Designing a Helical Minibinder Against a YCII-Related Domain

The target is a YCII-related domain-containing protein from a Gammaproteobacteria bacterium.

Target sequence: MFVIELIYKASLEDIDAHMGAHVRFLNKYYAAGNFLVSGRKIPREGGIILSVGKNLEEIEAIVLEDPFCKHGLADFRIQALSRLPRGS

Starting binder, 94 residues: DLEEKLIELLEEEDEEFKRLIQVVLIIAGVLEEILKNKDEKLAKEAYEVLNDIKNELKQYPDYEIVKAAIDFIDEIIKEMKKKGINFDDFDDDQ

Backbone model:
């Protein structure tokens, strides 16, 4: 499980101008079964996408397809959620 | 309101902690839709993510905001169970 953070580095006007393409990207990976939920950060300085994938490299490749990343409108950070060992 | 308090306190924490709290807030925002649609697959994924985040938060020092975040996660999970989402196959220790 991975948390994808987008950090906007462009005006919200520029972000909104590319929102349609970004939503199409989101829908592609919702349909593929990778993306589970996504939303805007509070305050609106970026976005969060929750995704499954085989490994970090797959998630990085997916994120690079985001129009916000392609057009230099956002940086991204990826955090793998660790699962604590259980006494199972 | 616990959610509103968490939002106010986010400005004072490190980036990794803030990212985890943002995920929790997003899940809380879609919770009603998950429950209304009885989407058990998405509810299972949300439950697993919330538990993973709670376990991450337990590794932080006992800050007030960390405790508030754990309590908020527990409240979300409790509401999911109360609304009849079946977690029998998920067990608390997953």
């Amino acid at each position: 499980m991975f948390v994808i953070e987008l950090i906007y580095k462009a005006s919200l006007e520029d972000i909104d101008a590319h929102m349609g393409a970004h939503v199409r990207f989101l829908n592609k990976y919702y349909a593929a079964g990778n993306f589970l939920v996504s939303g805007r950060k509070i305050p609106r300085e970026g976005g969060i996408i929750l995704s499954v994938g085989k490994n970090l490299e797959e998630i990085e490749a997916i994120v690079l397809e985001d129009p916000f990343c392609k057009h230099g409108l956002a940086d991204f950070r990826i955090q793998a959620l660790s699962r604590l060992p259980r006494g199972s | 309101d616990l959610e509103e308090k968490l939002i106010e306190l986010l400005e004072e924490e490190d980036e990794e902690f803030k990212r985890l709290i943002q995920v929790v807030l997003i899940i809380a925002g879609v919770l009603e839709e998950i429950l209304k649609n009885k989407d058990e697959k998405l509810a299972k994924e949300a439950y697993e993510v919330l538990n993973d985040i709670k376990n991450e938060l337990k590794q932080y020092p006992d800050y007030e905001i960390v405790k508030a975040a754990i309590d908020f996660i527990d409240e979300i999970i409790k509401e999911m169970k109360k609304k009849g989402i079946n977690f029998d196959d998920f067990d608390d220790d997953q």

The site is a face of beta strands and adjoining loops, where hydrophobic target residues such as Val3, Leu36, Ile48 and Leu50 lie near the charged Glu5 and Lys41. The binder meets it mainly with helices 2 and 3. Every structure and every change in binding here is computed, not measured. Each variant is built on, and compared with, the best design so far, called the incumbent.

The first variant changes Val23 to Asp, Leu42 to Ala and Glu56 to Leu. Its predicted affinity comes out behind the starting design's, and no reliable binding pose emerges. Binder Val23 rests on target Val3 and Leu50, where a carboxylate would probably be costly to bury. The other mutations may contribute, since Glu56 supplies a hydrogen bond to target Ser82. The starting design stays.

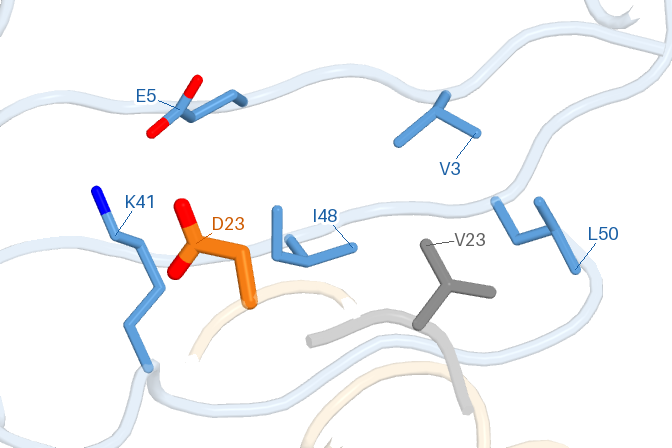
Val23 to Asp, overlaid on the incumbent's pose near target Val3 and Leu50, with the old side chain gray, the new one orange and target residues blue. Dashes in these pictures mark polar contacts in a single prediction; some don't hold up in repeat predictions, and the text doesn't count them.

Mutating Glu16 to Arg and Ile26 to Asp severely compromises predicted affinity. Again the complex cannot be modelled with confidence. Binder Glu16 only grazes target Gln79, whereas Ile26 lies against target Gly39 and Ile48, so charge on that nonpolar patch is the likelier problem. Both mutations are discarded.

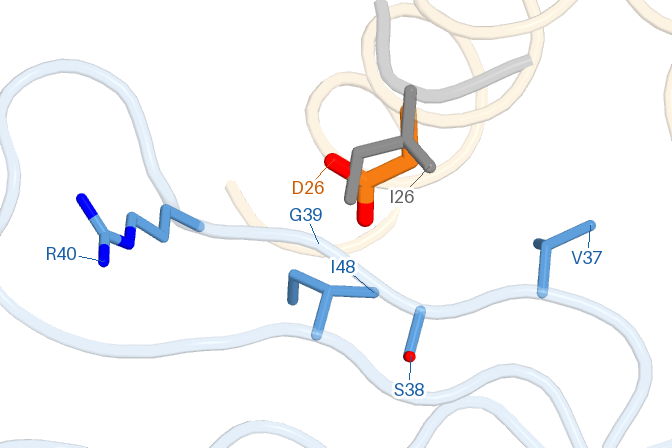
Ile26 to Asp, overlaid on the incumbent's pose near target Gly39 and Ile48.

Glu16 to Asp with Glu45 to Gln appears to improve binding in the model, and this variant becomes the incumbent. Binder Gln45 leans on target Leu36 as the glutamate did, and a neutral amide may suit that hydrophobic neighbor better. Asp16 makes no lasting contact and binder Glu56 loses its hydrogen bond, so the contacts alone do not explain the gain.

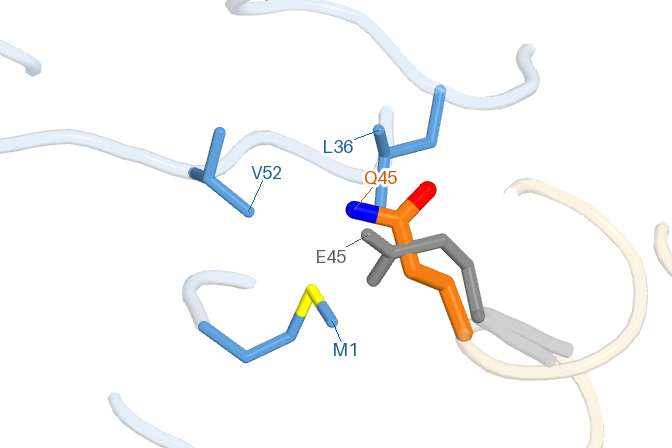
Glu45 to Gln, beside target Met1 and Leu36.

The next variant combines Arg19 to Phe, Asp52 to Glu, Glu56 to Arg and Gln59 to Glu. Its computed affinity comes out ahead, and all four are kept. Binder Arg19 had formed a salt bridge with target Glu5 and a hydrogen bond with Gln79, but sat near the like charge of target Arg77. Phe19 trades these for packing that extends from target Val3 and Glu5 to Leu84 and Pro85.

On helix 3, the longer Glu52 settles against target Leu81, Arg56 hydrogen-bonds to the backbone of target Ser82 and Leu84, and Glu59 forms a salt bridge with target Arg86. Together the mutations seem to secure the target's C-terminal loop, although their individual shares are unknown.

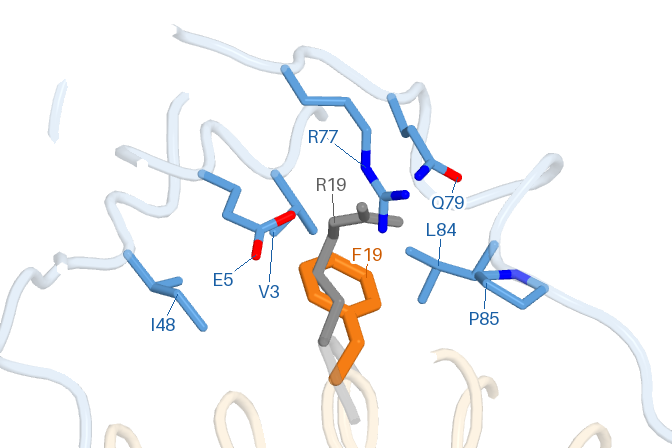
Arg19 to Phe, among target Val3, Glu5, Arg77, Gln79, Leu84 and Pro85.

Changing Gln45 to Lys and Arg56 to Glu sharply compromises modelled affinity, and the variant is set aside. Binder Lys45 keeps contact with target Leu36 but loses Met1. Glu56 might seem a better neighbor for target Arg86 than another arginine, yet it forms no salt bridge. It also cannot donate hydrogen bonds to backbone carbonyls, which may matter more than charge.

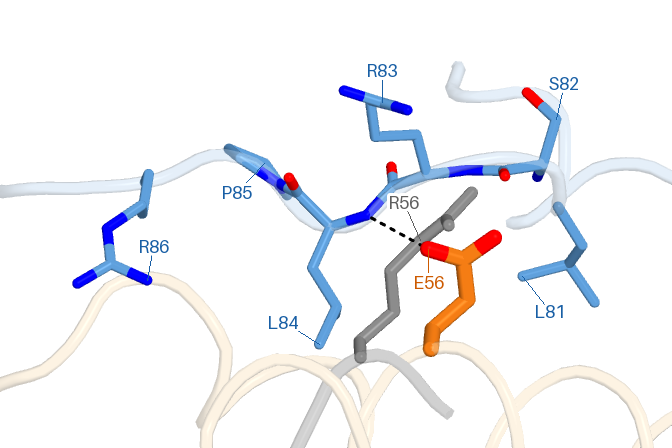
Arg56 to Glu, beside target Ser82, Leu84 and Arg86.

Asp16 to Gln with Glu48 to Lys is predicted to impair binding greatly, so neither is kept. In the incumbent, binder Asp16 touches target Pro85 and Glu48 touches target Leu81, and both contacts disappear. Each mutation also removes a negative charge near an arginine-rich loop, which may weaken the overall attraction.

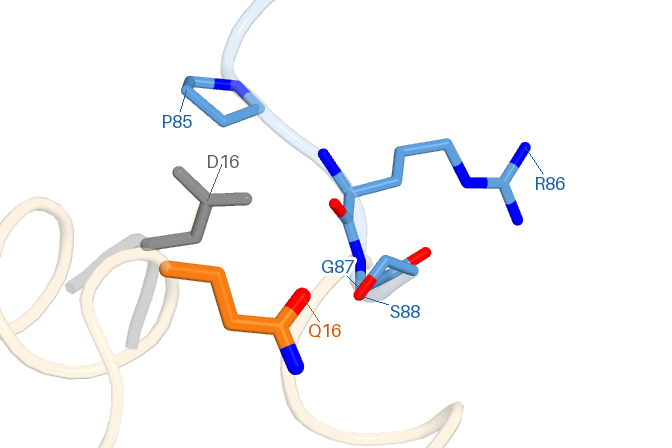
Asp16 to Gln, near target Pro85 and Arg86.

With Ile26 to Val and Val30 to Ser, predicted affinity comes out ahead, giving a new incumbent. Both smaller side chains keep their partners: target Ser38, Gly39 and Ile48 for Val26, and target Val37 for Ser30. Binder Phe19 now reaches target Ile48, and Arg56 packs against target Leu84. Less bulk may let helix 2 seat more closely on the strands.

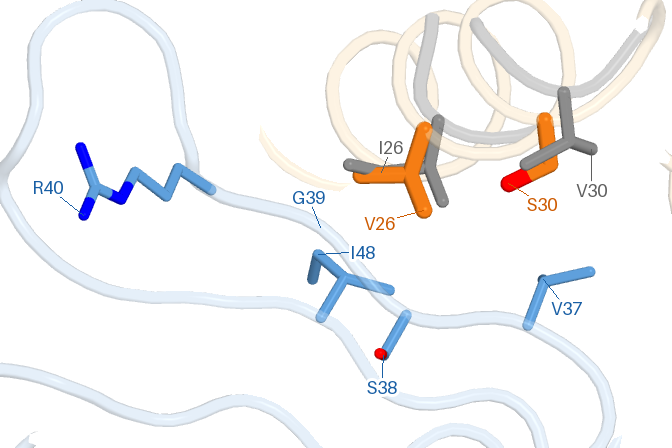
Ile26 to Val and Val30 to Ser, over target Val37, Ser38, Gly39 and Ile48.

Mutating Val26 to Thr and Gln45 to Pro strongly compromises computed affinity, and the incumbent stands. Threonine resembles valine in shape, but brings a hydroxyl to the nonpolar patch and loses contact with target Gly39. Binder Pro45 still touches target Met1 and Leu36, but proline lacks the backbone NH that a helix needs. Either effect could account for the loss.

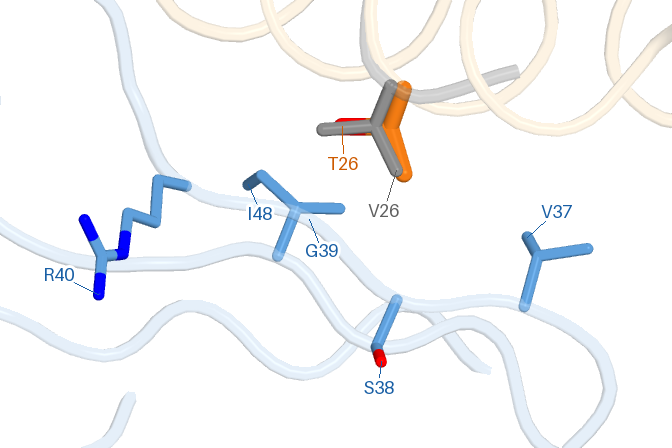
Val26 to Thr, over target Ser38, Gly39 and Ile48.

The combination of Gln22 to Asn, Val23 to Ile and Tyr47 to His appears to improve modelled binding and is carried forward. Binder Asn22, though shorter, preserves the contact with target Lys41 and the hydrogen bond to the backbone of target Ile42. Where Val23 touched only target Ile48, Ile23 also reaches Val3 and Leu84. This fuller packing is a plausible source of the gain, since position 47 stays clear of the target.

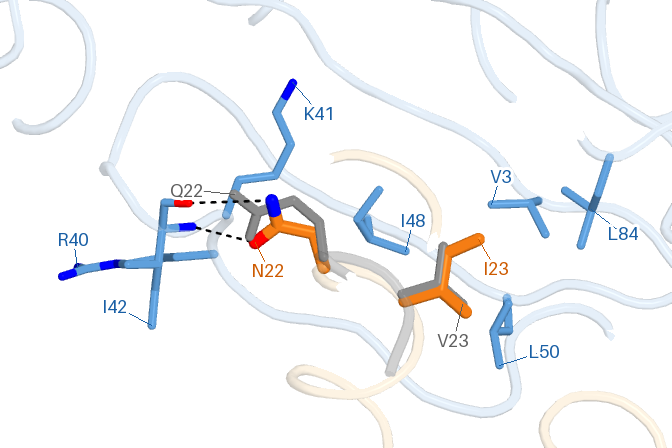
Gln22 to Asn and Val23 to Ile, among target Val3, Lys41, Ile42, Ile48 and Leu84.

A variant carrying Asn22 to Lys, Ile23 to Leu, Glu52 to Thr and Glu59 to Gln comes out far behind in predicted affinity and is dropped. With no dependable pose, the causes can only be inferred. Binder Lys22 would bring a positive charge toward target Lys41, Gln59 cannot form the salt bridge with target Arg86, and Leu23 and Thr52 reshape side chains that were packed against the target.

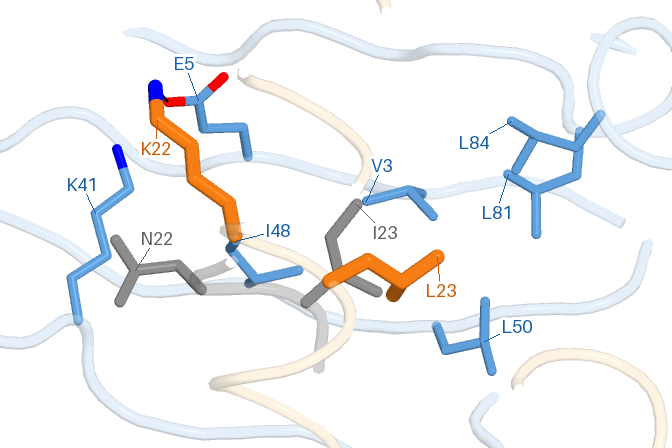
Ile23 to Leu and Asn22 to Lys, near target Val3, Lys41, Ile48 and Leu84.

Together, Phe19 to Ile, Glu48 to Leu, Glu52 to Lys and Glu59 to Ala compromise predicted affinity, and none is retained. Binder Ile19 no longer reaches target Val3 or Leu84. Lys52 still touches target Leu81, but Leu48 does not, and Ala59 gives up the salt bridge for a contact with target Gly87. Both thinner packing and lost negative charge may contribute.

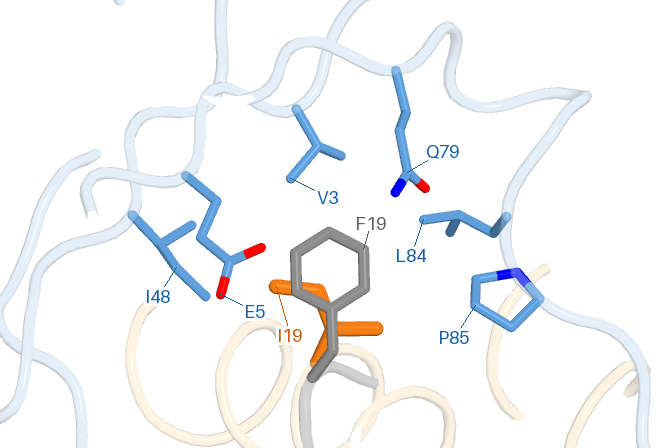
Phe19 to Ile, among target Val3, Glu5, Ile48, Leu84 and Pro85.

Leu20 to Tyr with Asn55 to Lys appears to impair binding in the model and is rejected. Binder Tyr20 keeps the leucine's contact with target Leu84 and adds packing and a backbone hydrogen bond at target Pro85. However, binder Ile23 and Arg56 both lose their packing against target Leu84, suggesting that the ring displaces the loop. Position 55 makes no stable contact before or after.

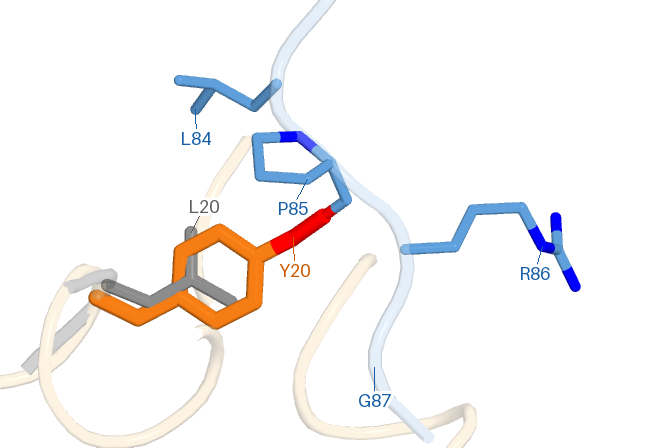
Leu20 to Tyr, beside target Leu84 and Pro85.

When Leu20 to Tyr is paired instead with Ile85 to Leu, computed affinity comes out behind, and the incumbent remains. The hydrogen bond to target Pro85 recurs, as does the separation of binder Ile23 from target Leu84. Because the accompanying mutations in both variants lie away from the interface, tyrosine is the likely cause. A new hydrogen bond need not repay disturbed packing.

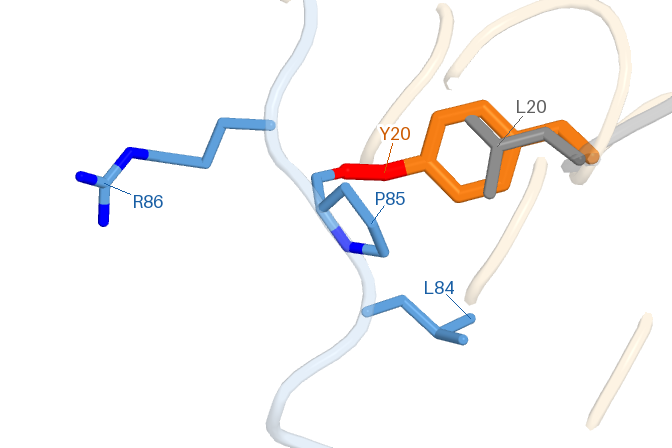
Leu20 to Tyr, with target Leu84, Pro85 and Arg86.

Changing Leu10 to Tyr, Asn22 to Ser and Glu52 to Met compromises modelled affinity, so these too are discarded. Binder Ser22 touches target Ile48 but loses Lys41 and the hydrogen bond to the Ile42 backbone. Binder Tyr10 bonds to that backbone instead, and Met52 maintains contact with target Leu81, apparently without making up the difference.

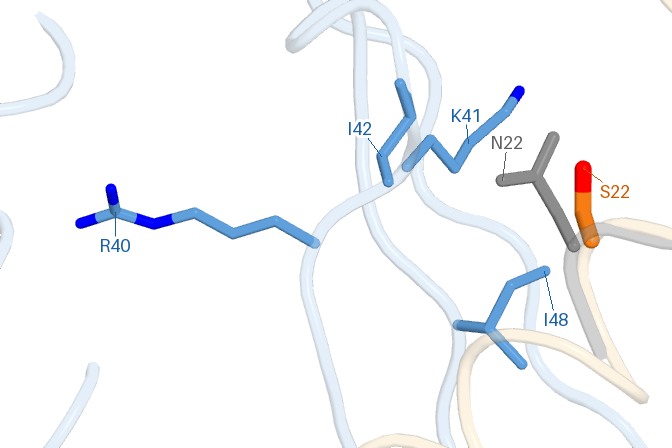
Asn22 to Ser, near target Lys41, Ile42 and Ile48.

Asn22 to Tyr with Arg56 to Asp is expected to impair binding severely and is not adopted. Binder Tyr22 lies against target Lys41 and Ile48, and Asp56 against target Leu84, but neither keeps its predecessor's backbone hydrogen bonding. Binder Phe19 and Ile23 also lose target Leu84, suggesting that the disruption spreads into the hydrophobic center.

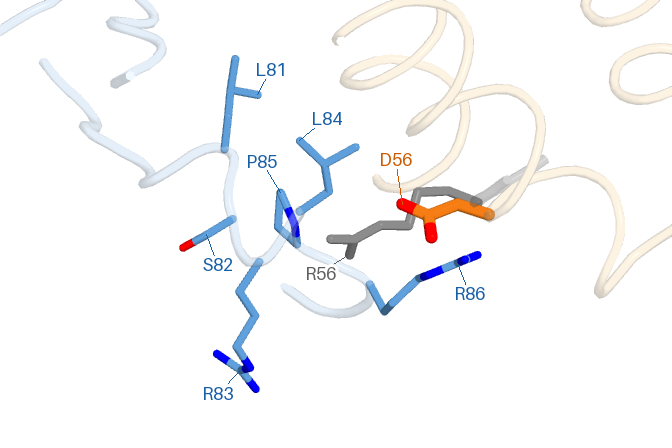
Arg56 to Asp, beside target Ser82, Leu84 and Arg86.

For Asn22 to Gln with Arg56 to Leu, predicted affinity comes out behind, leaving the incumbent in place. Binder Gln22 makes the same contacts as asparagine, which directs suspicion to position 56. Leucine packs against target Leu84 and Arg86 but cannot hydrogen-bond to the loop. A new bond from binder Tyr60 to the backbone of target Gly87 does not seem to compensate.

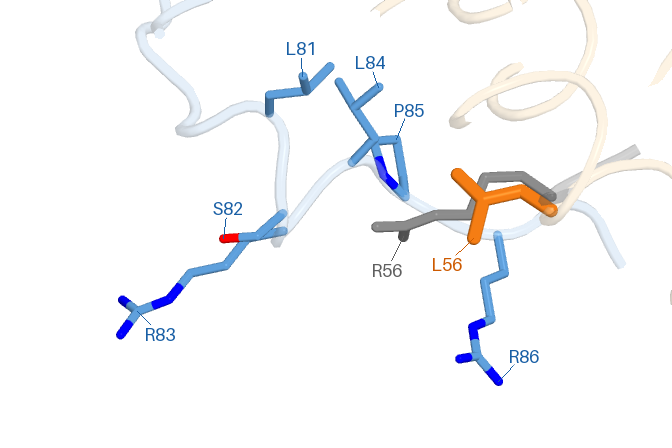
Arg56 to Leu, beside target Ser82, Leu84 and Arg86.

Mutating Phe19 to Leu and Arg56 to His compromises computed affinity, and neither is kept. Binder Leu19 retains target Glu5 and Pro85 but loses Val3, Ile48 and Leu84. His56 touches target Leu84 without making arginine's hydrogen bonds. Both replacements probably lack the necessary reach.

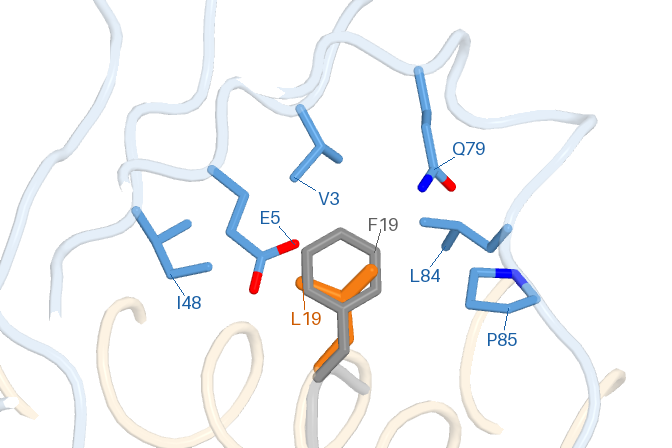
Phe19 to Leu, among target Val3, Glu5, Ile48, Leu84 and Pro85.

The best design overall is therefore the one that introduced Asn22, Ile23 and His47. It also carries Asp16, Phe19, Val26, Ser30, Gln45, Glu52, Arg56 and Glu59 from earlier incumbents. Its interface is modelled with confidence, and its predicted binding is far better than the starting design's.

Final sequence: DLEEKLIELLEEEDEDFKFLINIVLVIAGSLEEILKNKDEKLAKQAHEVLNEIKNRLKEYPDYEIVKAAIDFIDEIIKEMKKKGINFDDFDDDQ

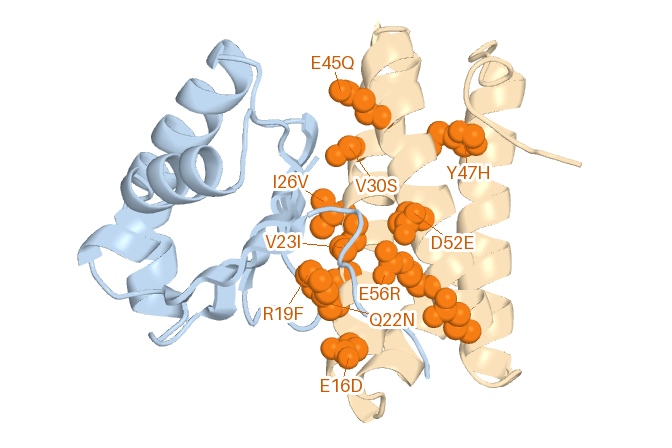
The final complex, with the target pale blue, the binder pale orange and side chains that differ from the start shown as orange spheres.

For this target, the predictions favor a closely fitted hydrophobic center on binder helix 2. Phe19 and Ile23 link target Val3 and Ile48 to Leu84, Leu20 supports the loop, and a compact Val26 covers target Gly39. Polar side chains hold the edges: an amide at binder position 22 for the backbone of target Ile42, a neutral Gln45 beside target Met1 and Leu36, Arg56 for the backbone of target Ser82 and Leu84, and Glu59 for target Arg86. Binder Asp16, Glu48 and Glu52 flank the same positively charged loop.

The predictions argue against charge at binder positions 23 and 26, a hydroxyl at 26, smaller aliphatic groups at 19, tyrosine at 20, proline at 45, loss of the acids around the loop and replacement of Arg56, especially by an acid. Because the mutations were tested in combination, each of these preferences remains an inference.